# Side-chain swaps in a minibinder against an SRP54 helical bundle protein

The target was the signal recognition particle SRP54 helical bundle domain-containing protein from Sandaracinus sp., or possibly one domain of it.

Target sequence: MKGRLVKVFGAERGGKVFEEVLGKLGLAELADPDDEMRFADELIGGGGLMEAIGRSLRVRALLRGAKG

Starting binder sequence: MSLKKLKKERLKRLKKLKKIAKNDRRESFKKVKKYFKSSSKDSDPDEEILKNLKPDLKSDFRDFEKALLEEMKKAKQ

A model of the two together, with the target as the first chain:
């Protein structure tokens, strides 16, 4: 998850987005598919390229057992 | 709940997930196309973004569809 944000937005911006969303959700990490789903939903809400990334991550979370 | 009912609900959920994924794939690539259309062509960051993001998106959706079809096959057994 973090790696994709870093790859797309660079280490500084990608890392900041990752930590900011984790902090907003009150999470230390993304181990649970439902938490991954919440993370992906936050990215979707950001629009633009964040939405594009978030929609692919939402699909991954759903496959791993997250509720829709 | 019986085993037959559980299989039926799993297939229903898998079909729902397929529909969600189809929509997400369409919207995801729509956003990438929109971003590229609105940005300056003289920007190296835009080319790097497309180079890295587009294959990752394709892989995620392809992996999902492949795994989903396999799970649907299992659920029908």
């Amino acid at each position: 998850m973090k790696g994709r944000l870093v790859k797309v937005f660079g280490a500084e911006r990608g890392g900041k987005v990752f930590e900011e969303v984790l902090g907003k959700l009150g999470l230390a990490e993304l181990a649970d598919p439902d938490d991954e789903m919440r993370f992906a939903d936050e990215l979707i809400g950001g629009g633009g390229l964040m939405e594009a990334i978030g929609r692919s991550l939402r699909v991954r979370a759903l496959l791993r057992g997250a509720k829709g | 709940m019986s085993l037959k009912k559980l299989k039926k609900e799993r297939l229903k959920r898998l079909k729902k997930l397929k529909k969600i994924a189809k929509n997400d794939r369409r919207e995801s690539f729509k956003k990438v196309k929109k971003y590229f259309k609105s940005s300056s062509k003289d920007s190296d960051p835009d080319e790097e973004i497309l180079k890295n993001l587009k294959p990752d998106l394709k892989s995620d959706f392809r992996d999902f569809e492949k795994a989903l079809l396999e799970e649907m096959k299992k659920a029908k057994q």

All structures and binding outcomes described here were predicted by computation, and none was measured in an experiment.

1. The first variant was A21->S + D24->M + E27->L + D60->H. In the starting binder, A21 and D24 touched target V59, D24 formed salt bridges with target R55 and R58, and E27 lay against target R55, near target E51. D60 paired with target R4 and hydrogen-bonded to target S56. The variant was predicted to bind far worse, leaving the starting design as the running best. No reliable complex emerged. Removing so much negative charge opposite the target's arginines may have hurt, but no single swap could be blamed.

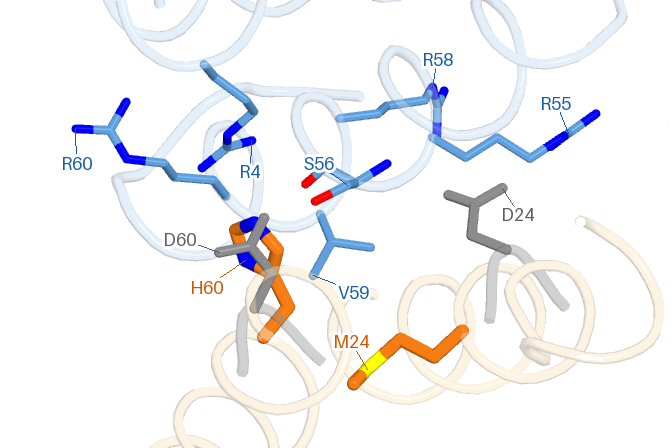
Binder swaps D60->H and D24->M, with old side chains in gray, new ones in orange, and target residues including R4, R55, S56 and R58 in blue. Only one of the repeated predictions is pictured each time, with dashes for its possible hydrogen bonds; the text goes by what most predictions agree on, which may be fewer bonds.

2. In L17->I + F64->Q, the outgoing leucine had touched target L62, and the phenylalanine target V59 and L63. This variant was predicted to bind better and became the running best. I17 reached both target L62 and L63, while Q64 kept the old contacts and added a hydrogen bond to the backbone of target S56. Binder I20 and L68 also joined this leucine patch. Snugger packing and the new polar bond may both have helped.

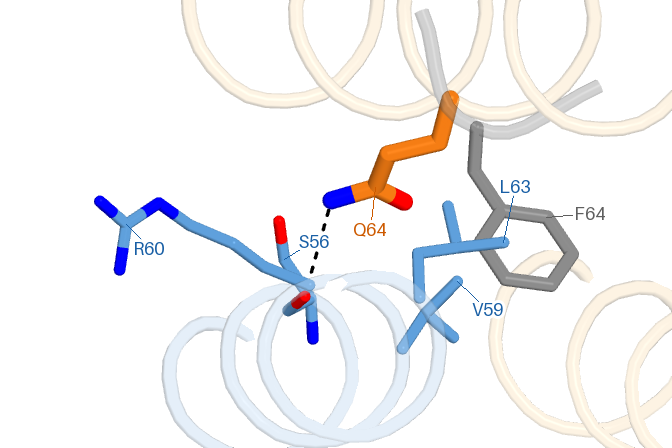
Binder swap F64->Q beside target S56, V59, R60 and L63.

3. Next came E27->Q + K31->R + Y35->A + F61->A. E27 had rested on target R55, K31 had paired with target E51, Y35 had touched target L49, and F61 had covered target S56. Predicted binding was worse. Q27, R31 and A35 kept those partners, but A61 made no lasting contact, suggesting that the loss of the phenyl ring was costly.

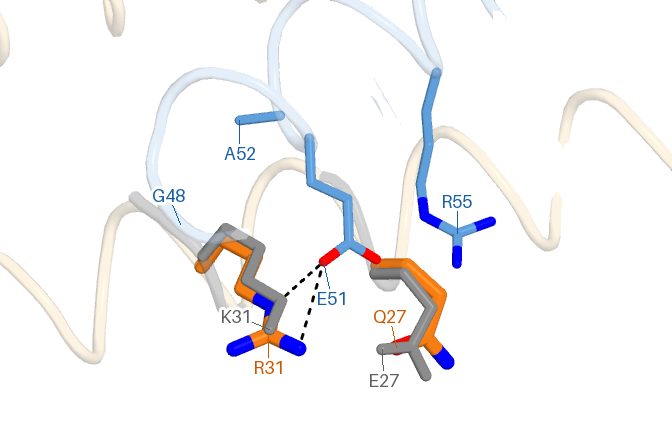
Binder swaps K31->R and E27->Q near target G48, E51, A52 and R55.

4. The variant D56->E + F61->P replaced an aspartate that formed salt bridges with target R4 and K7, and the phenylalanine over target S56. It was predicted to bind far worse and could not be placed on the target with confidence. Proline lacks the backbone hydrogen that a helix needs for bonding, so P61 plausibly distorted the binder's second helix.

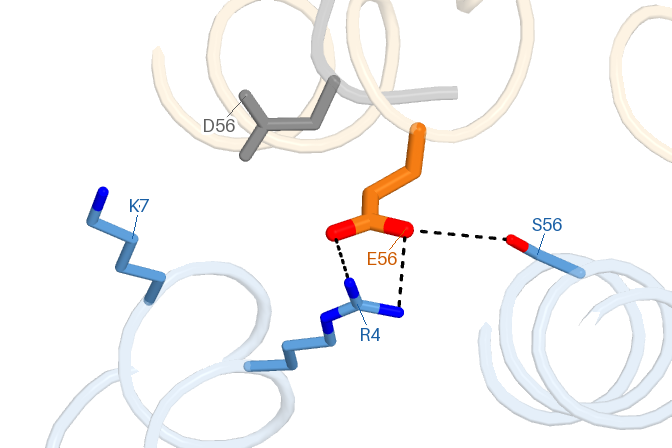
Binder swap D56->E with target R4, K7 and S56.

5. In E27->P + D44->N + D56->Q + F61->M, the original E27 had touched target R55, D56 target R4 and K7, and F61 target S56. D44, in the binder's loop, had no regular partner. The prediction was for far worse binding, with no dependable structure to inspect. A proline within the first helix was a likely culprit, although replacing F61 may have added to the damage.

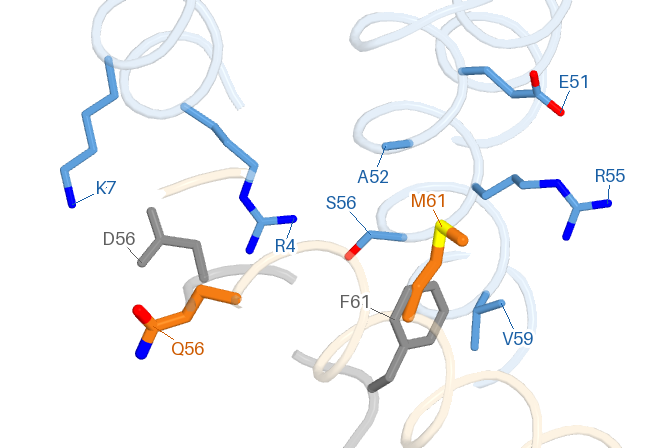
Binder swaps F61->M and D56->Q among target residues including R4, K7 and S56.

6. The pair I17->Y + Q64->M altered the isoleucine on target L62 and L63 and the glutamine bonded to the backbone of target S56. This design was predicted to bind far worse. Y17 touched target L62 and A66, and M64 lay across target S56, V59, R60 and L63 without the hydrogen bond. Binder R13 also lost its bonds to the backbone of target L62 and A66. The extra nonpolar bulk apparently could not make up for these polar anchors.

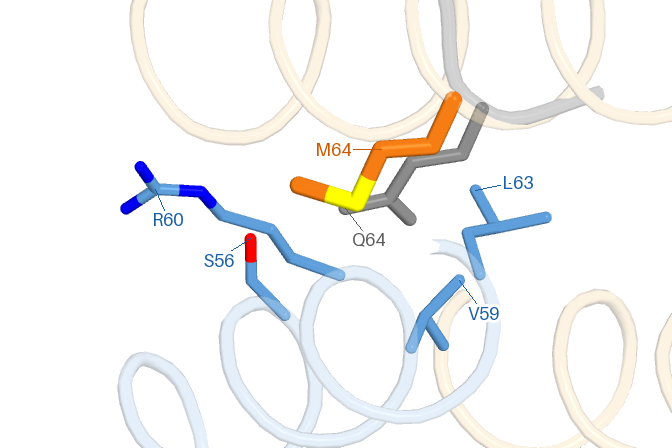
Binder swap Q64->M facing target S56, V59, R60 and L63.

7. With I20->V + L57->V, two binder side chains were shortened: I20, which met target L62, and L57, which met target A52. Binding was predicted to be far worse. V20 still touched its partner, but V57 fell out of steady contact. Alanine protrudes very little, so the binder probably needed leucine's reach to close the gap to target A52.

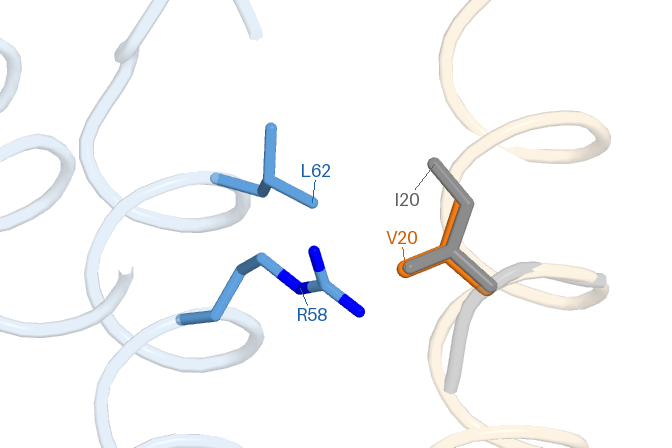
Binder swap I20->V next to target R58 and L62.

8. The next variant combined D44->E + I49->R + L57->I + L68->Q. D44 had no steady partner, while I49, L57 and L68 touched target V8, A52 and L63, respectively. It was predicted to bind worse. R49 lay against target K7 and G10 instead of V8, E44 stayed free, and I57 and Q68 kept their partners. Polar groups at two nonpolar contacts may have been unfavorable, as may the altered branching at binder position 57.

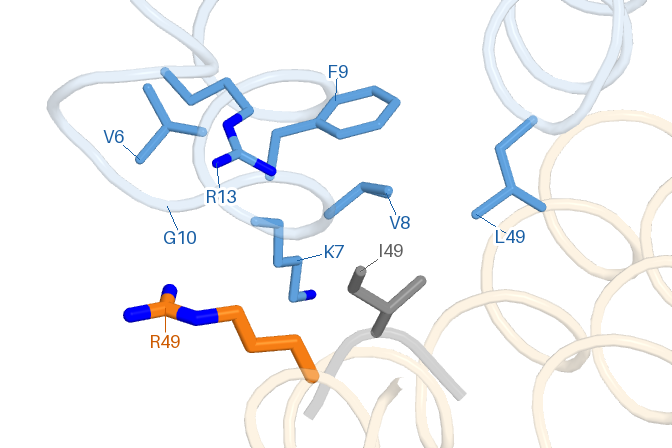
Binder swap I49->R with target residues including K7, V8, F9 and G10.

9. Before D24->E + S28->A + N52->T + D56->I, binder D24 paired with target R55 and R58, S28 bonded to the backbone of target A52, N52 touched target K7, and D56 paired with target R4 and K7. The variant was predicted to bind about as well as the running best and was not kept. E24 preserved its salt bridges, A28 and I56 retained packing without their polar bonds, and T52 only grazed the target. Elsewhere, binder D46 paired with target R13, and binder I49 and L50 met target F9 and L49, respectively. Gains and losses seemed to cancel.

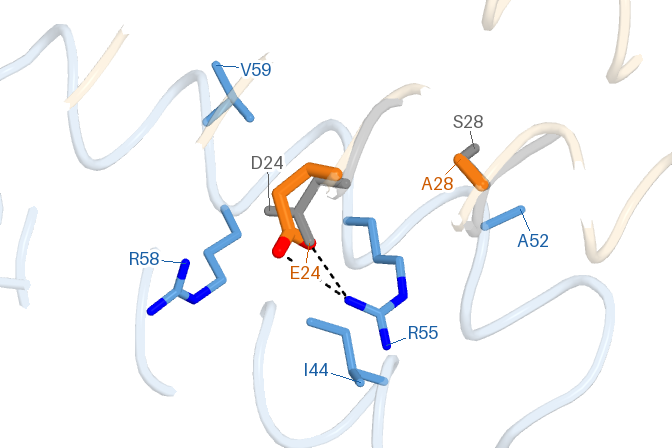
Binder swaps D24->E and S28->A near target A52, R55, R58 and V59.

10. The set V32->R + I49->F + L53->F + L57->E changed a nonpolar cluster. V32 had brushed target L49 and A52, I49 had touched target V8, L53 had nestled among target V8, L49 and I53, and L57 had met target A52. Far worse binding was predicted, and the binder's position was uncertain. Two charges and two bulky rings were probably more than this close-packed patch could accommodate.

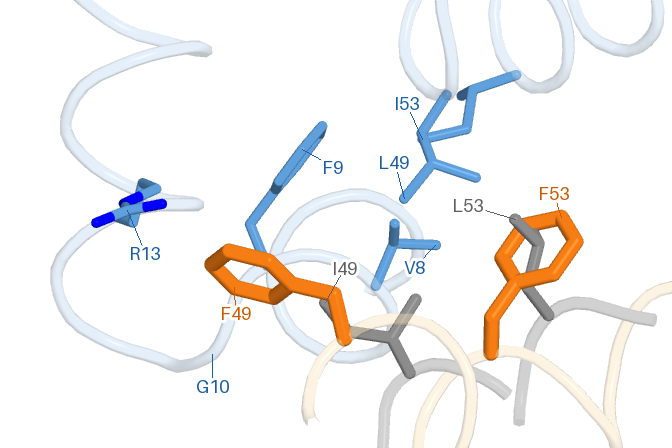
Binder swaps I49->F and L53->F with target residues including V8, F9, L49 and I53.

11. The variant R13->I + D24->G + L53->W + F61->Y spanned both helices. Binder R13 had bonded to the backbone of target L62 and A66, and D24 had paired with target R55 and R58. L53 had sat among target V8, L49 and I53, and F61 on target S56. It was predicted to bind far worse and gave no trustworthy complex. Crowding by tryptophan, a helix loosened by glycine and the removal of arginine's hydrogen bonds were all possible causes.

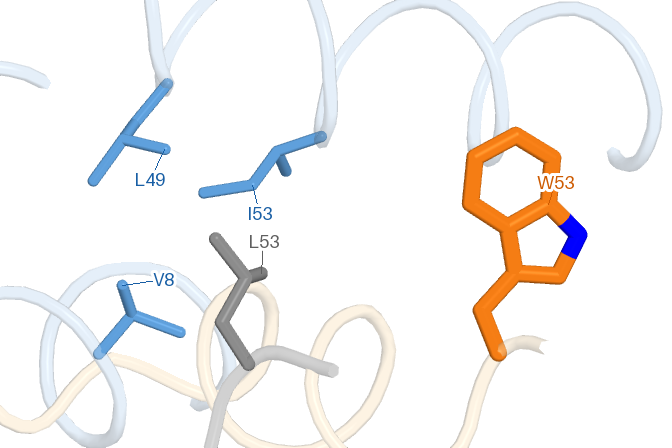
Binder swap L53->W, with the variant laid onto the earlier design's pose, beside target V8, L49 and I53.

12. In K31->E + Y35->A + D56->V + L68->I, the old K31 had paired with target E51, and D56 with target R4 and K7. Y35 had touched target L49, and L68 target L63. Binding was predicted to be better, making this the running best. V56 packed against target K7 and V8, A35 and I68 kept their partners, and E31 touched target G48 and E51. The contacts gained by binder D46, I49 and L50 in variant 9 returned. Improved packing around target V8, F9 and L49, with the D46 salt bridge, may have outweighed the repulsion between binder E31 and target E51.

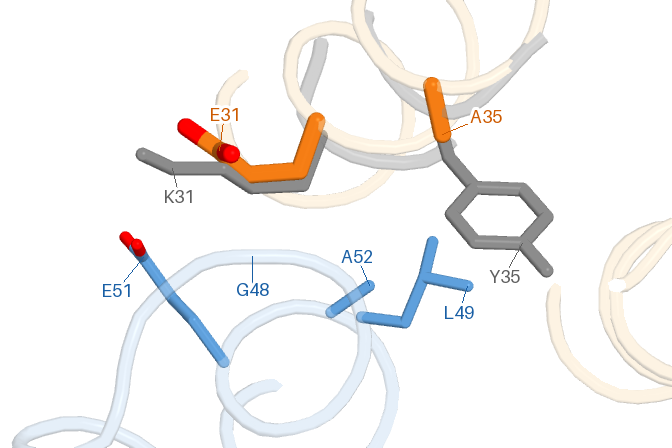
Binder swaps K31->E and Y35->A opposite target G48, L49, E51 and A52.

13. That design then received A21->Y + S28->A + E31->R + I49->T. A21 had touched target V59, S28 had bonded to the backbone of target A52, E31 had faced target E51, and I49 had rested on target F9 and L49. The result was predicted to bind better and took over as the running best. R31 formed a salt bridge with target E51, and T49 hydrogen-bonded to target R13 while touching target V8, F9 and L49. Y21 and A28 kept the same neighbors. Turning repulsion into attraction plausibly helped, though no swap was tested alone.

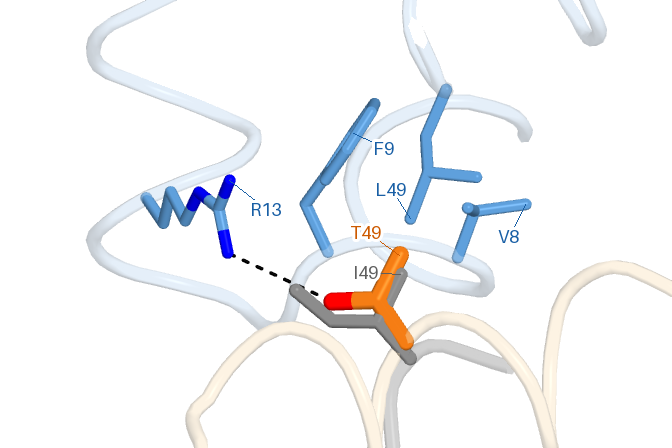
Binder swap I49->T among target V8, F9, R13 and L49.

14. The following variant was D46->I + L50->V + D60->E + Q64->F. D46 had paired with target R13 and, like L50, touched target L49. D60 had paired with target R4, and both D60 and Q64 had hydrogen-bonded to target S56. It was predicted to bind worse. V50 and E60 preserved their interactions, but I46 lost touch with the target, binder T49 lost its bond to target R13, and F64 packed broadly without glutamine's backbone bond. As in variant 6, giving up polar anchors seemed costly.

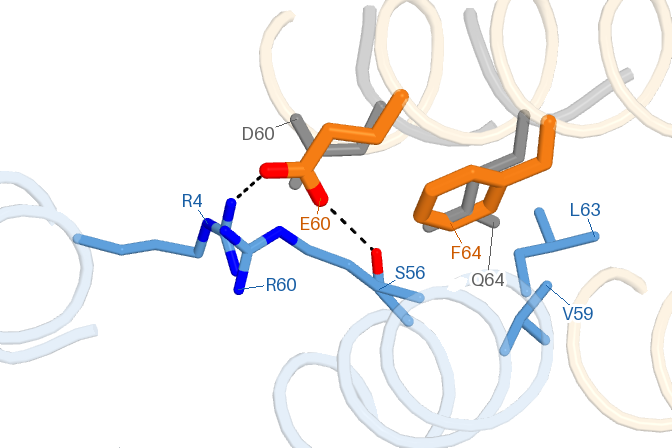
Binder swaps Q64->F and D60->E with target R4, S56, V59, R60 and L63.

15. In D24->A + E71->R, the aspartate had paired with target R55 and R58 and touched target V59, whereas the glutamate had no lasting contact. Predicted binding was essentially unchanged, and the running best stood. A24 touched only target R55, while R71 lay against target L63 and bonded to its backbone. Either the new contact offset the lost salt bridges, or those bridges contributed little.

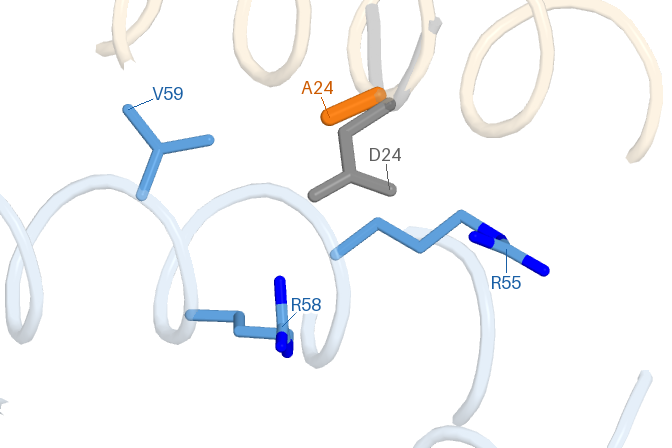
Binder swap D24->A beside target R55, R58 and V59.

16. The swaps D24->E + E27->N + A35->N + L57->Y replaced two acids lying against target R55, an alanine on target L49, and a leucine on target A52 and I53. This variant was predicted to bind far worse. E24 kept the salt bridges, N27 and N35 kept their packing partners, and Y57 touched target A52 but not I53. These modest changes did not fully explain the large drop, although a poorly fitting tyrosine would agree with the earlier setbacks involving binder L57.

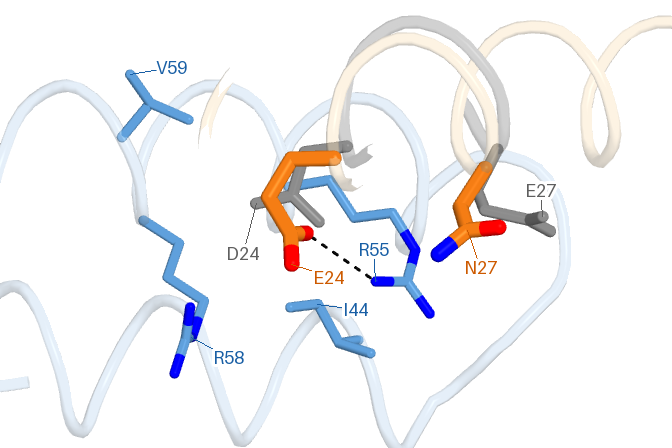
Binder swaps D24->E and E27->N near target I44, R55, R58 and V59.

17. The variant K33->R + N52->T changed a lysine with no regular target contact and an asparagine touching target V8. It was predicted to bind about the same and was not carried forward. R33 remained unengaged, T52 touched target K7 and V8, and binder T49 lost its bond to target R13. That bond was perhaps dispensable, or balanced by the added packing.

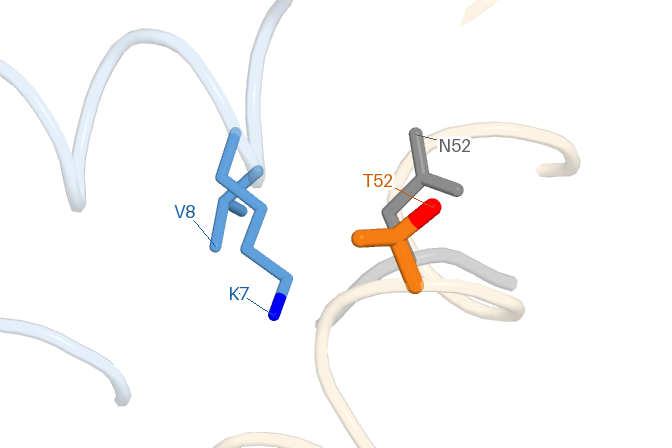
Binder swap N52->T next to target K7 and V8.

The best design overall was variant 13, which accumulated the swaps of variants 2, 12 and 13 and was predicted to bind far better than the starting design.

Final binder sequence: MSLKKLKKERLKRLKKIKKIYKNDRREAFKRVKKAFKSSSKDSDPDEETLKNLKPVLKSDFRDQEKAILEEMKKAKQ

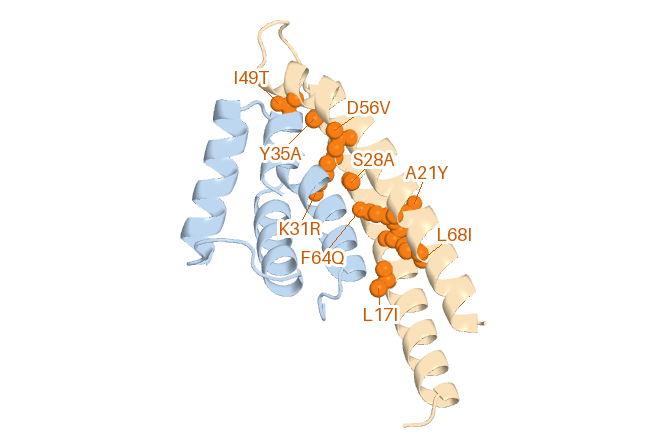
The whole final complex, with the target in pale blue, the binder in pale orange, and side chains that differ from the start as orange spheres.

The predictions favored a nonpolar core of well-fitted side chains, though the grouped swaps made each position's role an inference. Binder T49, L50, L53, V56 and L57 covered the patch formed by target V8, F9, L49, A52 and I53, with alanine sufficient at binder position 35. Binder F61 lay over target S56, and isoleucines at binder positions 17, 20 and 68 met target L62 and L63.

Around this core, the predictions favored specific polar partners: binder R13 and Q64 for the target backbone, D46 for target R13, D60 for target R4 and S56, and R31 for target E51. Not every polar interaction appeared necessary, since the salt bridges of binder D24 and D56 and the hydrogen bond of binder S28 could each be given up alongside other swaps.

The changes to avoid were prolines within the helices, large aromatics at binder position 53, and nonpolar replacements for binder Q64. Every variant that replaced binder L57 or F61 was also predicted to bind worse, which favored keeping leucine and phenylalanine at those positions.